Client: The target is an extradiol ring-cleavage dioxygenase LigAB LigA subunit domain-containing protein from Polyangiaceae, possibly just one domain of it.

Target sequence: MTKPIPSARLIEFLDRVDDREFTKRFHSTPSAVLKEYGLSKTEGTAIADAEYFKGSSRAEQENALRKMFTQVGLDPDEHAALLKKLADNYDPAW

Starting nanobody, numbered sequentially: DVQLQESGGGLVQAGGSLRLSCAASGSILDLLLIGWWRQAPGKEREFVARILWNGSTELADSVKGRFTISIDSAENTLALQMNRLKPEDTAVYYCFAIRGLNYWGQGTQVTVSS

Here is the predicted structure of the unmutated complex.
């Protein structure tokens, strides 16, 4: 099977999860931000599927993020620091 | 913040049709996703249909060919046209959206009698 190739700005987009002004803009106008970063339909869908698990347990959130990474062509083990950063910023319920 | 209110549920005979509507507070065009989930008594909530940020649609296999999902941008509403209804479609139907947080409507009952 063909491995997905991440969009040029995908990691940049994900890494801004701790940028308060950026996250406010993404949460307010997600379509515009995803288009601005040139993310693919597959990438936007994977992000939306992972966002469904906001408010769930940390384990469920991490599993969703690992699935998202795989769907967009990012090895979750090679990008473990980014995955942890995303999980740490997903929901203050922890 | 997004508030969602469903309407259009009711009792219908098998083979019949219903159209559900979901009114949203705030622009329906700026969501990461918006769609319909349903829950029958004693069962887990299950996906029915959704519209994604890029306008594409997805439907559950169990409703493909019978249900159609659409946005009325002038009315700022999400609609679910349900045709050829079966008793197994009986459930509470929920509107669901993602914009920073997850938002659920209160649900509307659909009952399909044989």
């Amino acid at each position: 099977m063909t491995k997905p190739i991440p969009s040029a700005r995908l990691i940049e987009f994900l890494d801004r999860v701790d940028d308060r002004e950026f996250t406010k803009r993404f949460h307010s106008t997600p379509s515009a931000v995803l288009k601005e970063y040139g993310l693919s339909k597959t990438e936007g869908t994977a992000i939306a599927d992972a966002e469904y698990f906001k408010g769930s347990s940390r384990a469920e959130q991490e599993n969703a993020l690992r699935k998202m990474f795989t769907q967009v062509g990012l090895d979750p083990d090679e990008h473990a620091a980014l995955l942890k950063k995303l999980a740490d910023n997903y929901d203050p319920a922890w | 913040d997004v508030q969602l209110q469903e309407s259009g549920g009711g009792l219908v005979q098998a083979g019949g049709s219903l159209r559900l509507s979901c009114a949203a507070s705030g622009s329906i065009l700026d969501l990461l996703l918006i769609g319909w989930w349903r829950q029958a008594p004693g069962k887990e909530r299950e996906f029915v249909a959704r519209i994604l940020w890029n306008g594409s649609t997805e439907l559950a296999d169990s409703v493909k060919g019978r249900f159609t999902i659409s946005i009325d941008s002038a009315e700022n509403t999400l609609a679910l046209q349900m045709n050829r209804l079966k008793p197994e479609d009986t459930a509470v139907y929920y509107c669901f959206a993602i914009r920073g947080l997850n938002y659920w409507g209160q649900g509307t009952q659909v009952t399909v009698s044989s």

Consultant: All the structures and effects here are computed predictions about the binding interface, not measurements.

Client: Predict the outcome of the binder mutations L29D/D30N/L31I on complex formation. In CDR1, L29 has no steady contact, D30 grazes target S28 and P30, and L31 grazes target P30.

Consultant: Complex formation is predicted to be favoured, so this becomes the incumbent. The new residues still hardly touch the target. However, binder L32 gains target F26 and binder W53 gains target P30 and K41, while binder I98 loses target Y52. The benefit may be indirect, through how CDR1 sits.

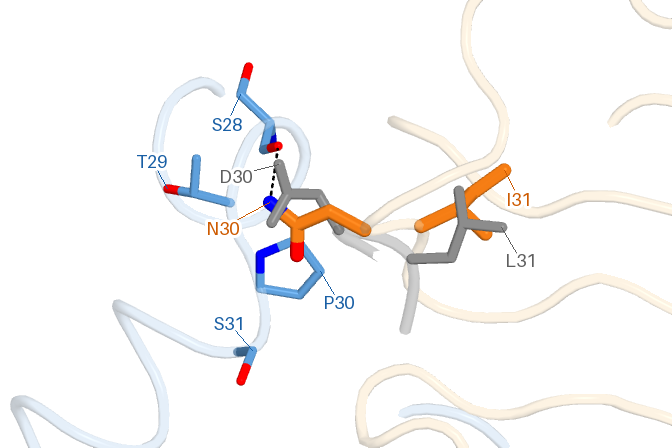
D30N and L31I near target S28 to S31, with old side chains gray, new ones orange and target residues blue. Dashes in these pictures mark polar contacts in a single prediction; the text counts only contacts that most of the models share.

Client: Does I31F/R50M/F96L/L101I represent a predicted improvement? I31 skims target P30, and R50 in CDR2 forms a salt bridge with target D49. In CDR3, F96 and L101 lie against target Y52 and W94 respectively.

Consultant: No, a large predicted regression. F31 and L96 keep similar contacts, but M50 only brushes target T45, and I101 only target A93. Neutral methionine cannot replace the salt bridge, which plausibly contributes.

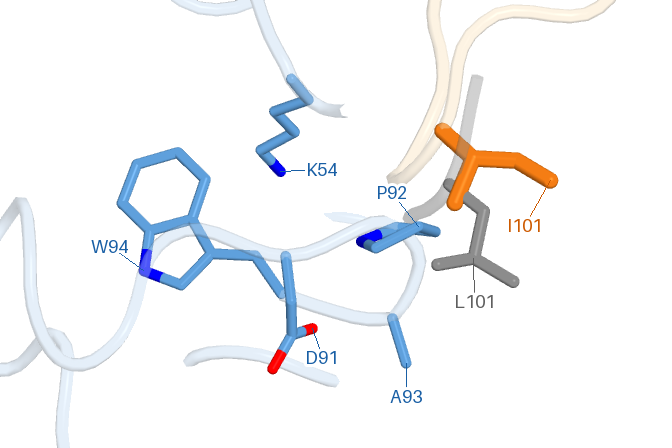
L101I beside target P92, A93 and W94.

Client: How is predicted binding affected by N30L/N54Q/S56E/G100T? N30 grazes target S28 to P30, N54 and S56 in CDR2 graze target K41, and G100's backbone hydrogen-bonds to target K54.

Consultant: Very negatively in the model, with no reliable pose to inspect. Glycine allows backbone shapes that threonine resists, so CDR3 may be strained, though any of the mutations could be responsible.

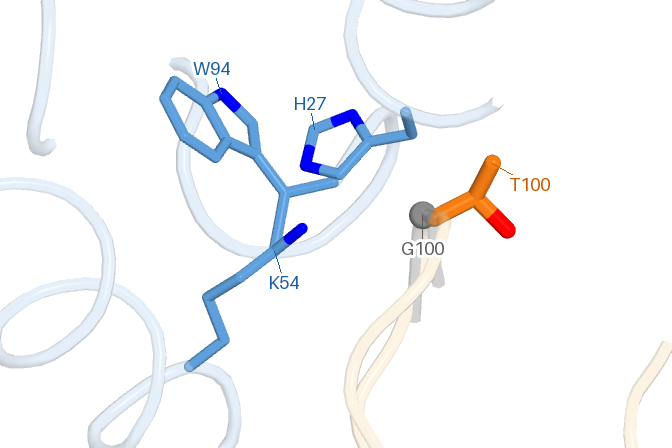
G100T overlaid on the incumbent's pose, near target H27, K54 and W94.

Client: Tell me whether I98L/R99L/N102R affects modelled binding. In CDR3, I98 rests on target E51, R99 brushes target H27, and N102 hydrogen-bonds to the backbone of target E51, Y52 and K54.

Consultant: It seems to: predicted binding weakens greatly. The leucines keep those contacts, but R102 loses the hydrogen bonds, and framework W104 leaves target Y52. In this pose, arginine may be too long to replace asparagine's close backbone contacts.

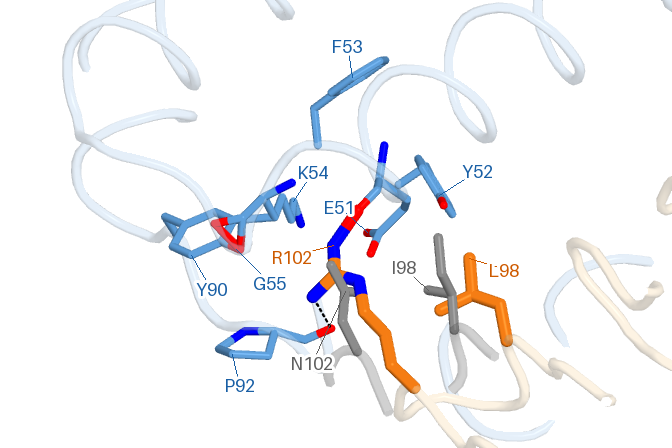
N102R and I98L with target E51 to G55.

Client: Give a verdict on N30Y/I31E/L52M: tighter, looser or the same predicted binding? N30 and I31 lightly touch the target around P30, and L52 in CDR2 lightly touches target T45.

Consultant: Much looser by prediction, with no dependable pose. The old contacts are too faint to explain that.

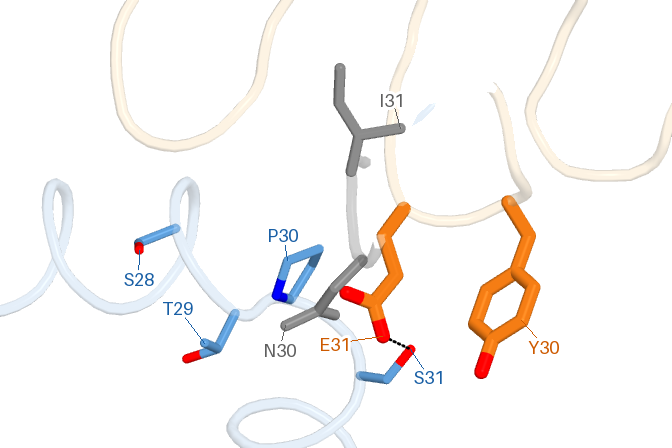
I31E and N30Y near target S28 to S31.

Client: Should L32Y/I98L/N102R be expected to bind worse than the incumbent? L32 in CDR1 sits against target F26, P30, A48 and E51. I98 rests on target E51, and N102 bonds to the target backbone at E51, Y52 and K54.

Consultant: No, it is predicted to bind better, and it becomes the incumbent. Y32 contacts target F26, P30, L34, G44 and A48, hydrogen-bonding to the backbone of the last two. L98 grazes target A48, and R102 bonds to its backbone. Binder N30 gains backbone bonds to target S31 and A32.

Both CDR3 mutations were in the fourth trial's losing variant, which points to tyrosine: a ring for a nonpolar patch, with a hydroxyl for the nearby backbone. That variant also had R99L, however, so tyrosine's effect is not isolated.

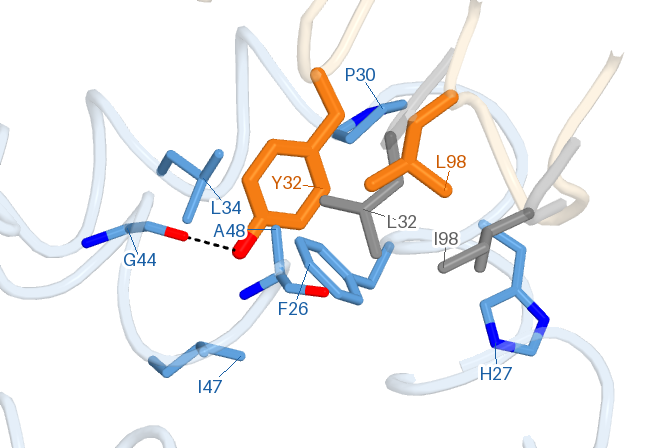
L32Y and I98L among target F26, P30, L34, G44 and A48.

Client: Predict the outcome of Y32N/R99E/R102E on complex formation. Y32 occupies the target patch between F26 and A48, R99 now leans on target S28 and P30, and R102 bonds to target A48's backbone.

Consultant: Complex formation is predicted to be strongly disfavoured, and no trustworthy pose emerges. Asparagine is probably too small and polar for that patch, and the acidic target D49 and E51 may repel the added glutamates.

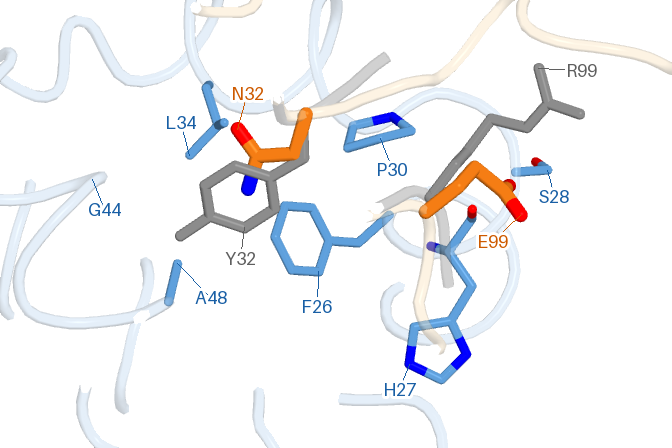
Y32N and R99E overlaid on the incumbent's pose, near target F26, S28, P30 and A48.

Client: Is I31L/W53P/R99E/R102G a predicted improvement? I31 skims target P30 and S31. W53 in CDR2 covers target S31, L34, S40, K41 and G44, with a backbone bond to S31. R99 meets target S28 and P30, and R102 target A48.

Consultant: No, a severe predicted regression, without a credible pose. Proline removes tryptophan's broad surface and constrains the backbone, making it a likely contributor.

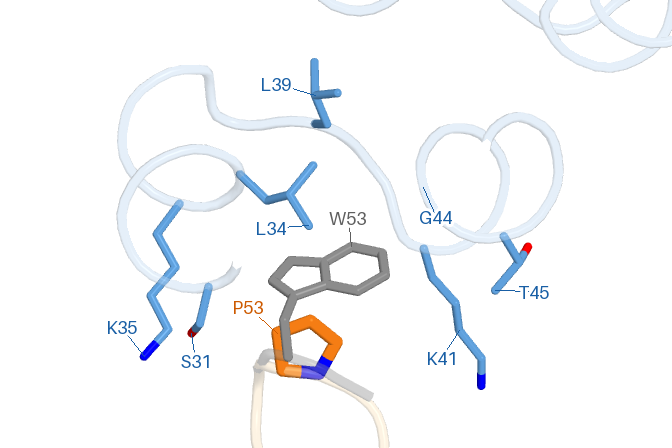
W53P overlaid on the incumbent's pose, near target S31, L34, K41 and G44.

Client: How does N30Q/Y32N/R102T affect predicted binding? N30 rests on target T29 and S31 and bonds to the backbone of S31 and A32. Y32 fills its patch, and R102 bonds to target A48.

Consultant: Very negatively; the model finds no convincing pose. Glutamine keeps the amide but may overreach, and the other mutations remove the ring and shorten the reach toward target A48.

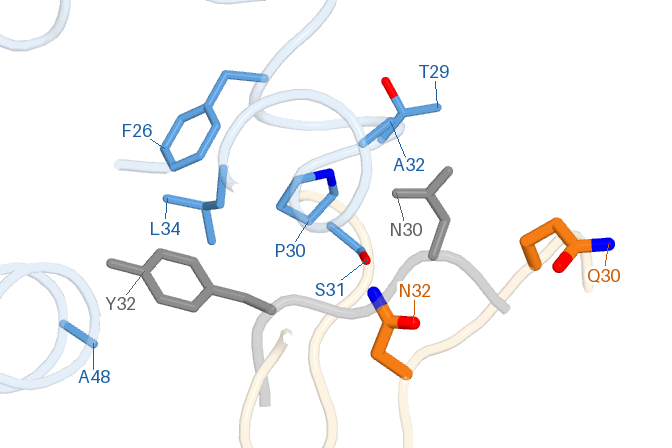
Y32N and N30Q overlaid on the incumbent's pose, near target F26 and T29 to A32.

Client: Tell me whether Y32L/N54D/S56D/R99Q affects predicted binding. Y32 spans target F26 to A48, N54 grazes target K35, S56 grazes target K41, and R99 leans on target S28 and P30.

Consultant: It seems to: modelled binding weakens. L32 keeps target F26, P30 and A48 but loses L34, G44 and the hydrogen bonds. Q99 only brushes target H27 and S28. Both aspartates form salt bridges with target K41, apparently too little compensation, especially as binder L52 loses target K41 and T45.

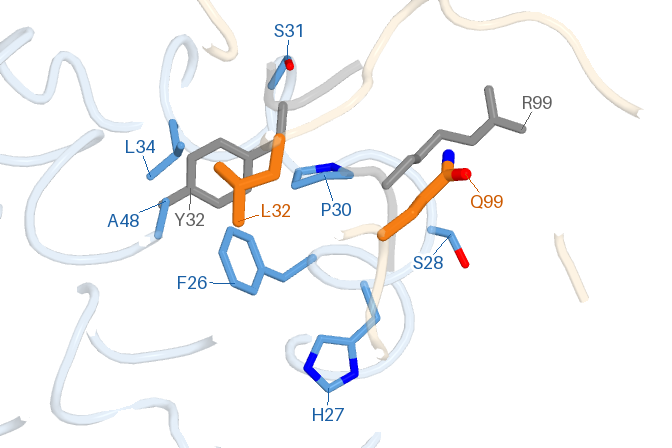
Y32L and R99Q with target F26, S28, P30, L34 and A48.

Client: Your verdict on Y32F/L52T/W53M/S56E: predicted tighter, looser or the same? Y32 bonds to target G44 and A48, L52 presses on target K41 and T45, W53 covers target S31 through G44, and S56 grazes target K41.

Consultant: Far looser in the prediction, with no reliable pose. Losing a hydroxyl while shrinking two hydrophobic side chains probably removes too much at once.

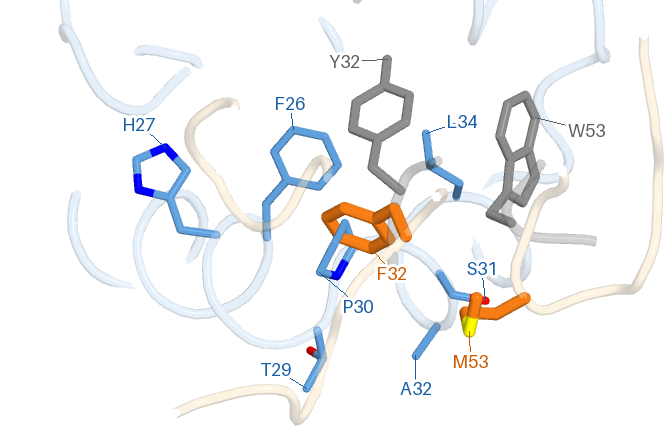
Y32F and W53M overlaid on the incumbent's pose, near target F26, P30, S31 and L34.

Client: Would N30S/I31L/R99S be expected to bind worse than the incumbent? N30 bonds to the backbone of target S31 and A32, I31 skims target P30 and S31, and R99 lies on target S28 and P30.

Consultant: Yes, much worse by prediction. The binder shifts, and none of the new residues holds a steady contact. Binder Y32 leaves target L34 and G44 for H27 and E51. Tyrosine alone evidently does not fix the pose; it may need support from positions 30 and 99.

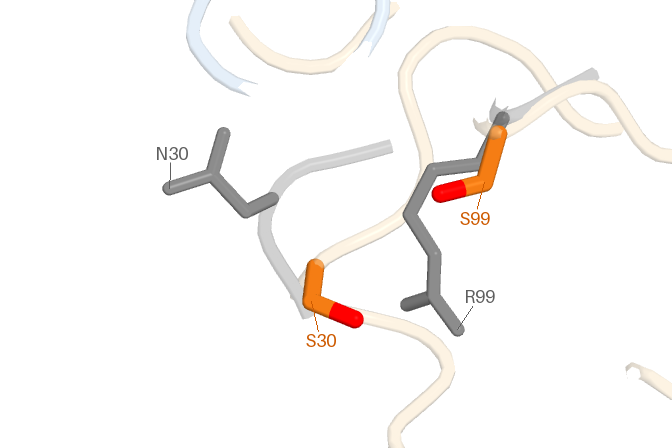
N30S and R99S with the incumbent overlaid on the variant's pose, and no target residue near enough to draw.

Client: Predict the outcome of Y32V/E58Q/R102W on complex formation. Y32 fills its patch, E58 in CDR2 touches target K41, and R102 bonds to target A48's backbone.

Consultant: Complex formation is predicted to be heavily disfavoured, with no dependable pose. Valine probably cannot span the patch, and the other mutations remove charges that may complement the target.

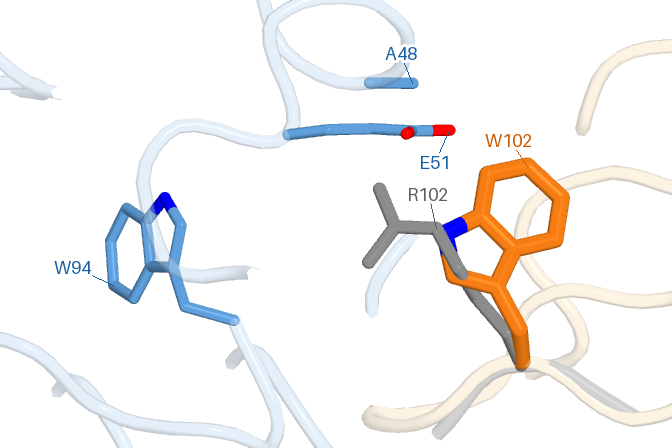
R102W overlaid on the incumbent's pose, near target A48, E51 and W94.

Client: Does Y32F/R50W/N54H improve predicted binding? Y32 bonds to target G44 and A48, R50 rests on target T45 and pairs with D49, and N54 grazes target K35.

Consultant: No, it is a large predicted regression, and the pose is uncertain. The hydroxyl and the salt bridge disappear together, so their likely costs cannot be separated.

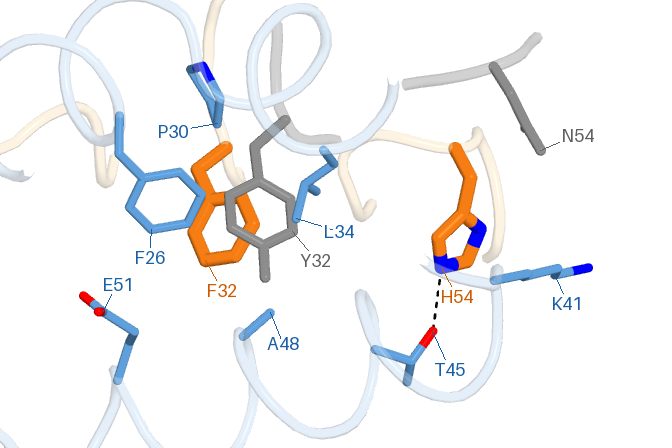
Y32F and N54H with target F26, P30, K41 and A48.

Client: How is modelled binding affected by Y32F/S56T/R99S? Y32 bonds to target G44 and A48, S56 brushes target K41, and R99 leans on target S28 and P30.

Consultant: Very negatively in the model, and the binder repositions. F32 keeps target F26, P30 and A48 but trades L34 and G44 for H27 and Y52. T56 and S99 make only faint contacts, and binder N30 loses target T29 and S31. The hydroxyl may help locate the ring, although R99S also accompanied the earlier shift.

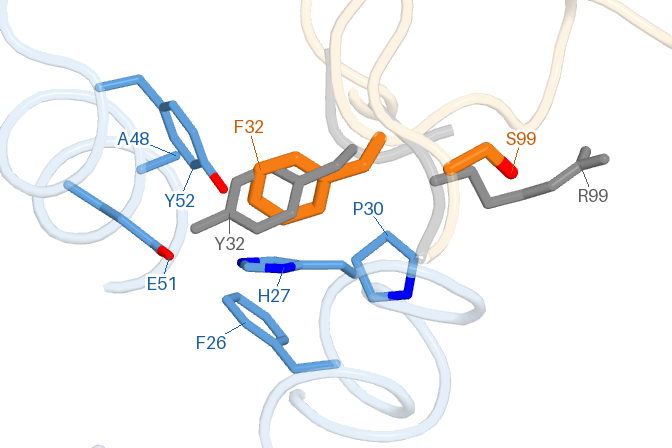
Y32F and R99S near target F26, H27, P30 and Y52, with the incumbent overlaid on the variant's pose.

Client: Tell me whether L33V/R50N/S56H/L98F affects predicted binding. L33 in CDR1 and L98 graze target A48, R50 pairs with target D49, and S56 grazes target K41.

Consultant: It seems to: predicted binding weakens sharply, leaving no credible pose. Short, neutral asparagine cannot keep the salt bridge, my main suspect since the other contacts are light.

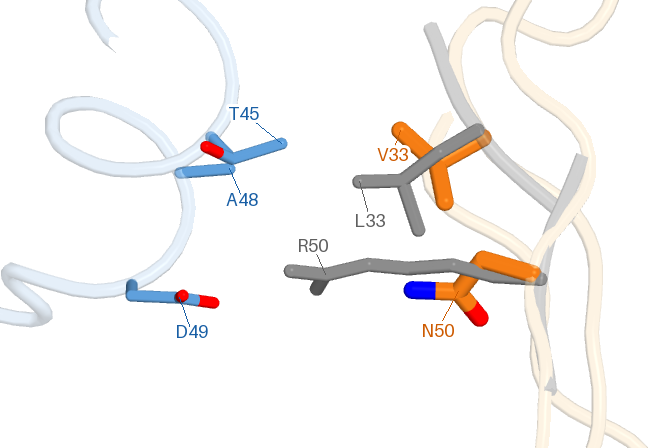
R50N and L33V overlaid on the incumbent's pose, near target T45, A48 and D49.

Client: Give a verdict on N30F/Y32V/S56Y/L101V: predicted tighter, looser or the same? N30 and Y32 both hydrogen-bond to target backbone, S56 grazes target K41, and L101 rests on target A93.

Consultant: Much looser, the model suggests, without a trustworthy pose. Neither the F30 nor the V32 side chain can hydrogen-bond, which probably unseats CDR1.

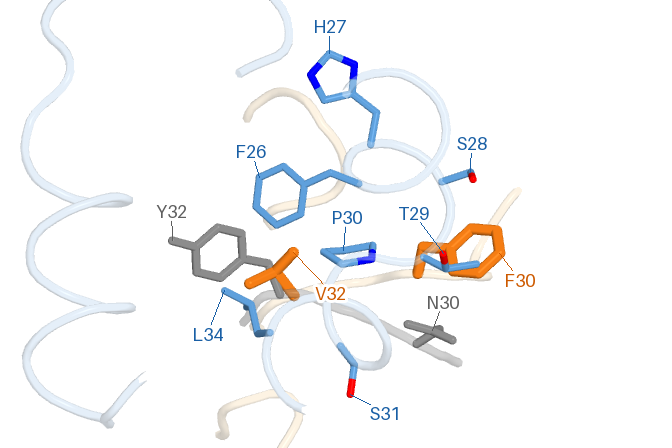
Y32V and N30F overlaid on the incumbent's pose, near target F26, P30, S31 and L34.

Client: Should L33I/N54D/S56W/R99L be expected to bind worse than the incumbent? L33, N54 and S56 graze target A48, K35 and K41 respectively, and R99 lies on target S28 and P30.

Consultant: No, it is predicted to bind better, making it the incumbent. D54 forms a salt bridge with target K41 and W56 lies against that lysine, plausibly serving both its charged tip and its hydrocarbon stem. L99 keeps target P30, and I33 brushes target T45 and A48. Binder L101 gains target P92 and R102 gains target F53, while E58 loses target K41. N54D and R99L each appeared in a losing variant, so context seems to matter.

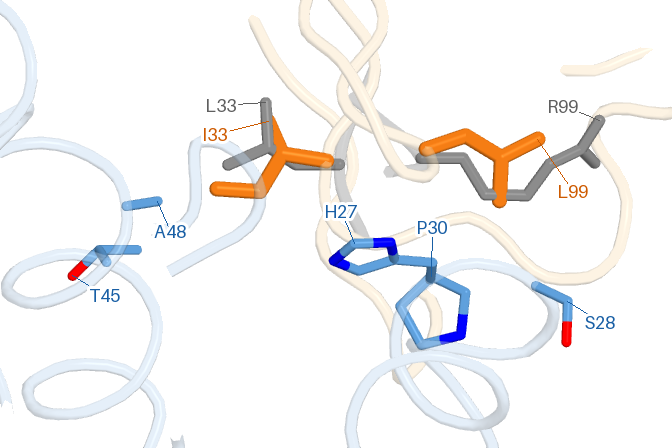
R99L and L33I with target S28, P30, T45 and A48.

Client: Predict the outcome of I31V/Y32F/G100T on complex formation. I31 skims target P30 and S31, Y32 fills its patch and bonds to target G44, and G100 shares a backbone-to-backbone hydrogen bond with target H27.

Consultant: Complex formation is predicted to be strongly disfavoured, and the pose moves. V31 still skims target P30, F32 loses target L34 and G44, and T100 merely brushes target H27. Binder N30 loses target T29 and S31. Losing the hydroxyl and glycine's flexibility could both contribute.

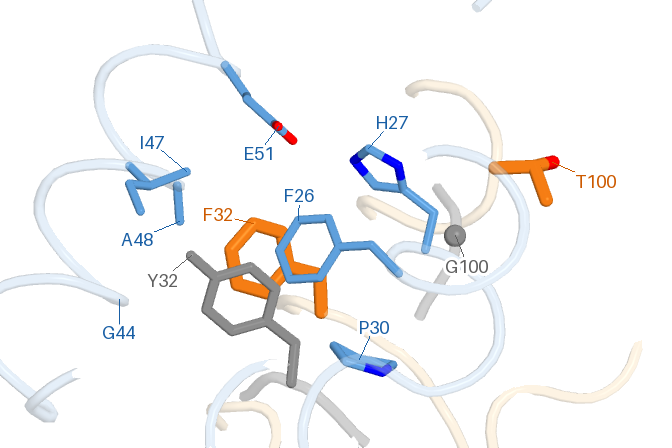
Y32F and G100T with target F26, H27, P30, G44 and A48.

Client: Which design is best overall, and what does this target want?

Consultant: The best carries the first, sixth and eighteenth trials' mutations. It is predicted to bind far better than the start, with a confidently modelled interface.

Final sequence: DVQLQESGGGLVQAGGSLRLSCAASGSIDNIYIIGWWRQAPGKEREFVARILWDGWTELADSVKGRFTISIDSAENTLALQMNRLKPEDTAVYYCFALLGLRYWGQGTQVTVSS

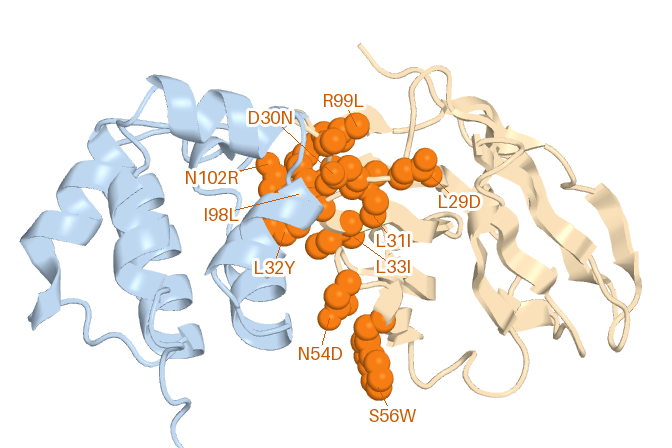
The final complex, with the target pale blue, the binder pale orange and side chains that differ from the start as orange spheres.

Consultant: The predictions favour tyrosine at binder position 32, covering target F26, P30, L34 and A48 while bonding to G44's backbone. Beside it, they favour a compact amide, N30, for the backbone of target S31 and A32. In CDR2, they favour broad W53 against target S31, L34 and G44, hydrophobic L52 and W56 with acidic D54 around target K41, and basic R50 opposite target D49. In CDR3, L99 and L101 rest on target P30 and P92, flexible G100 bonds to target H27, and R102 forms a salt bridge with target E51.

They argue against replacing binder Y32, even with phenylalanine, neutralising R50, shrinking W53, swapping out N30 or G100, and putting glutamate at 99 or 102. Every trial combines mutations, so these preferences remain inferences.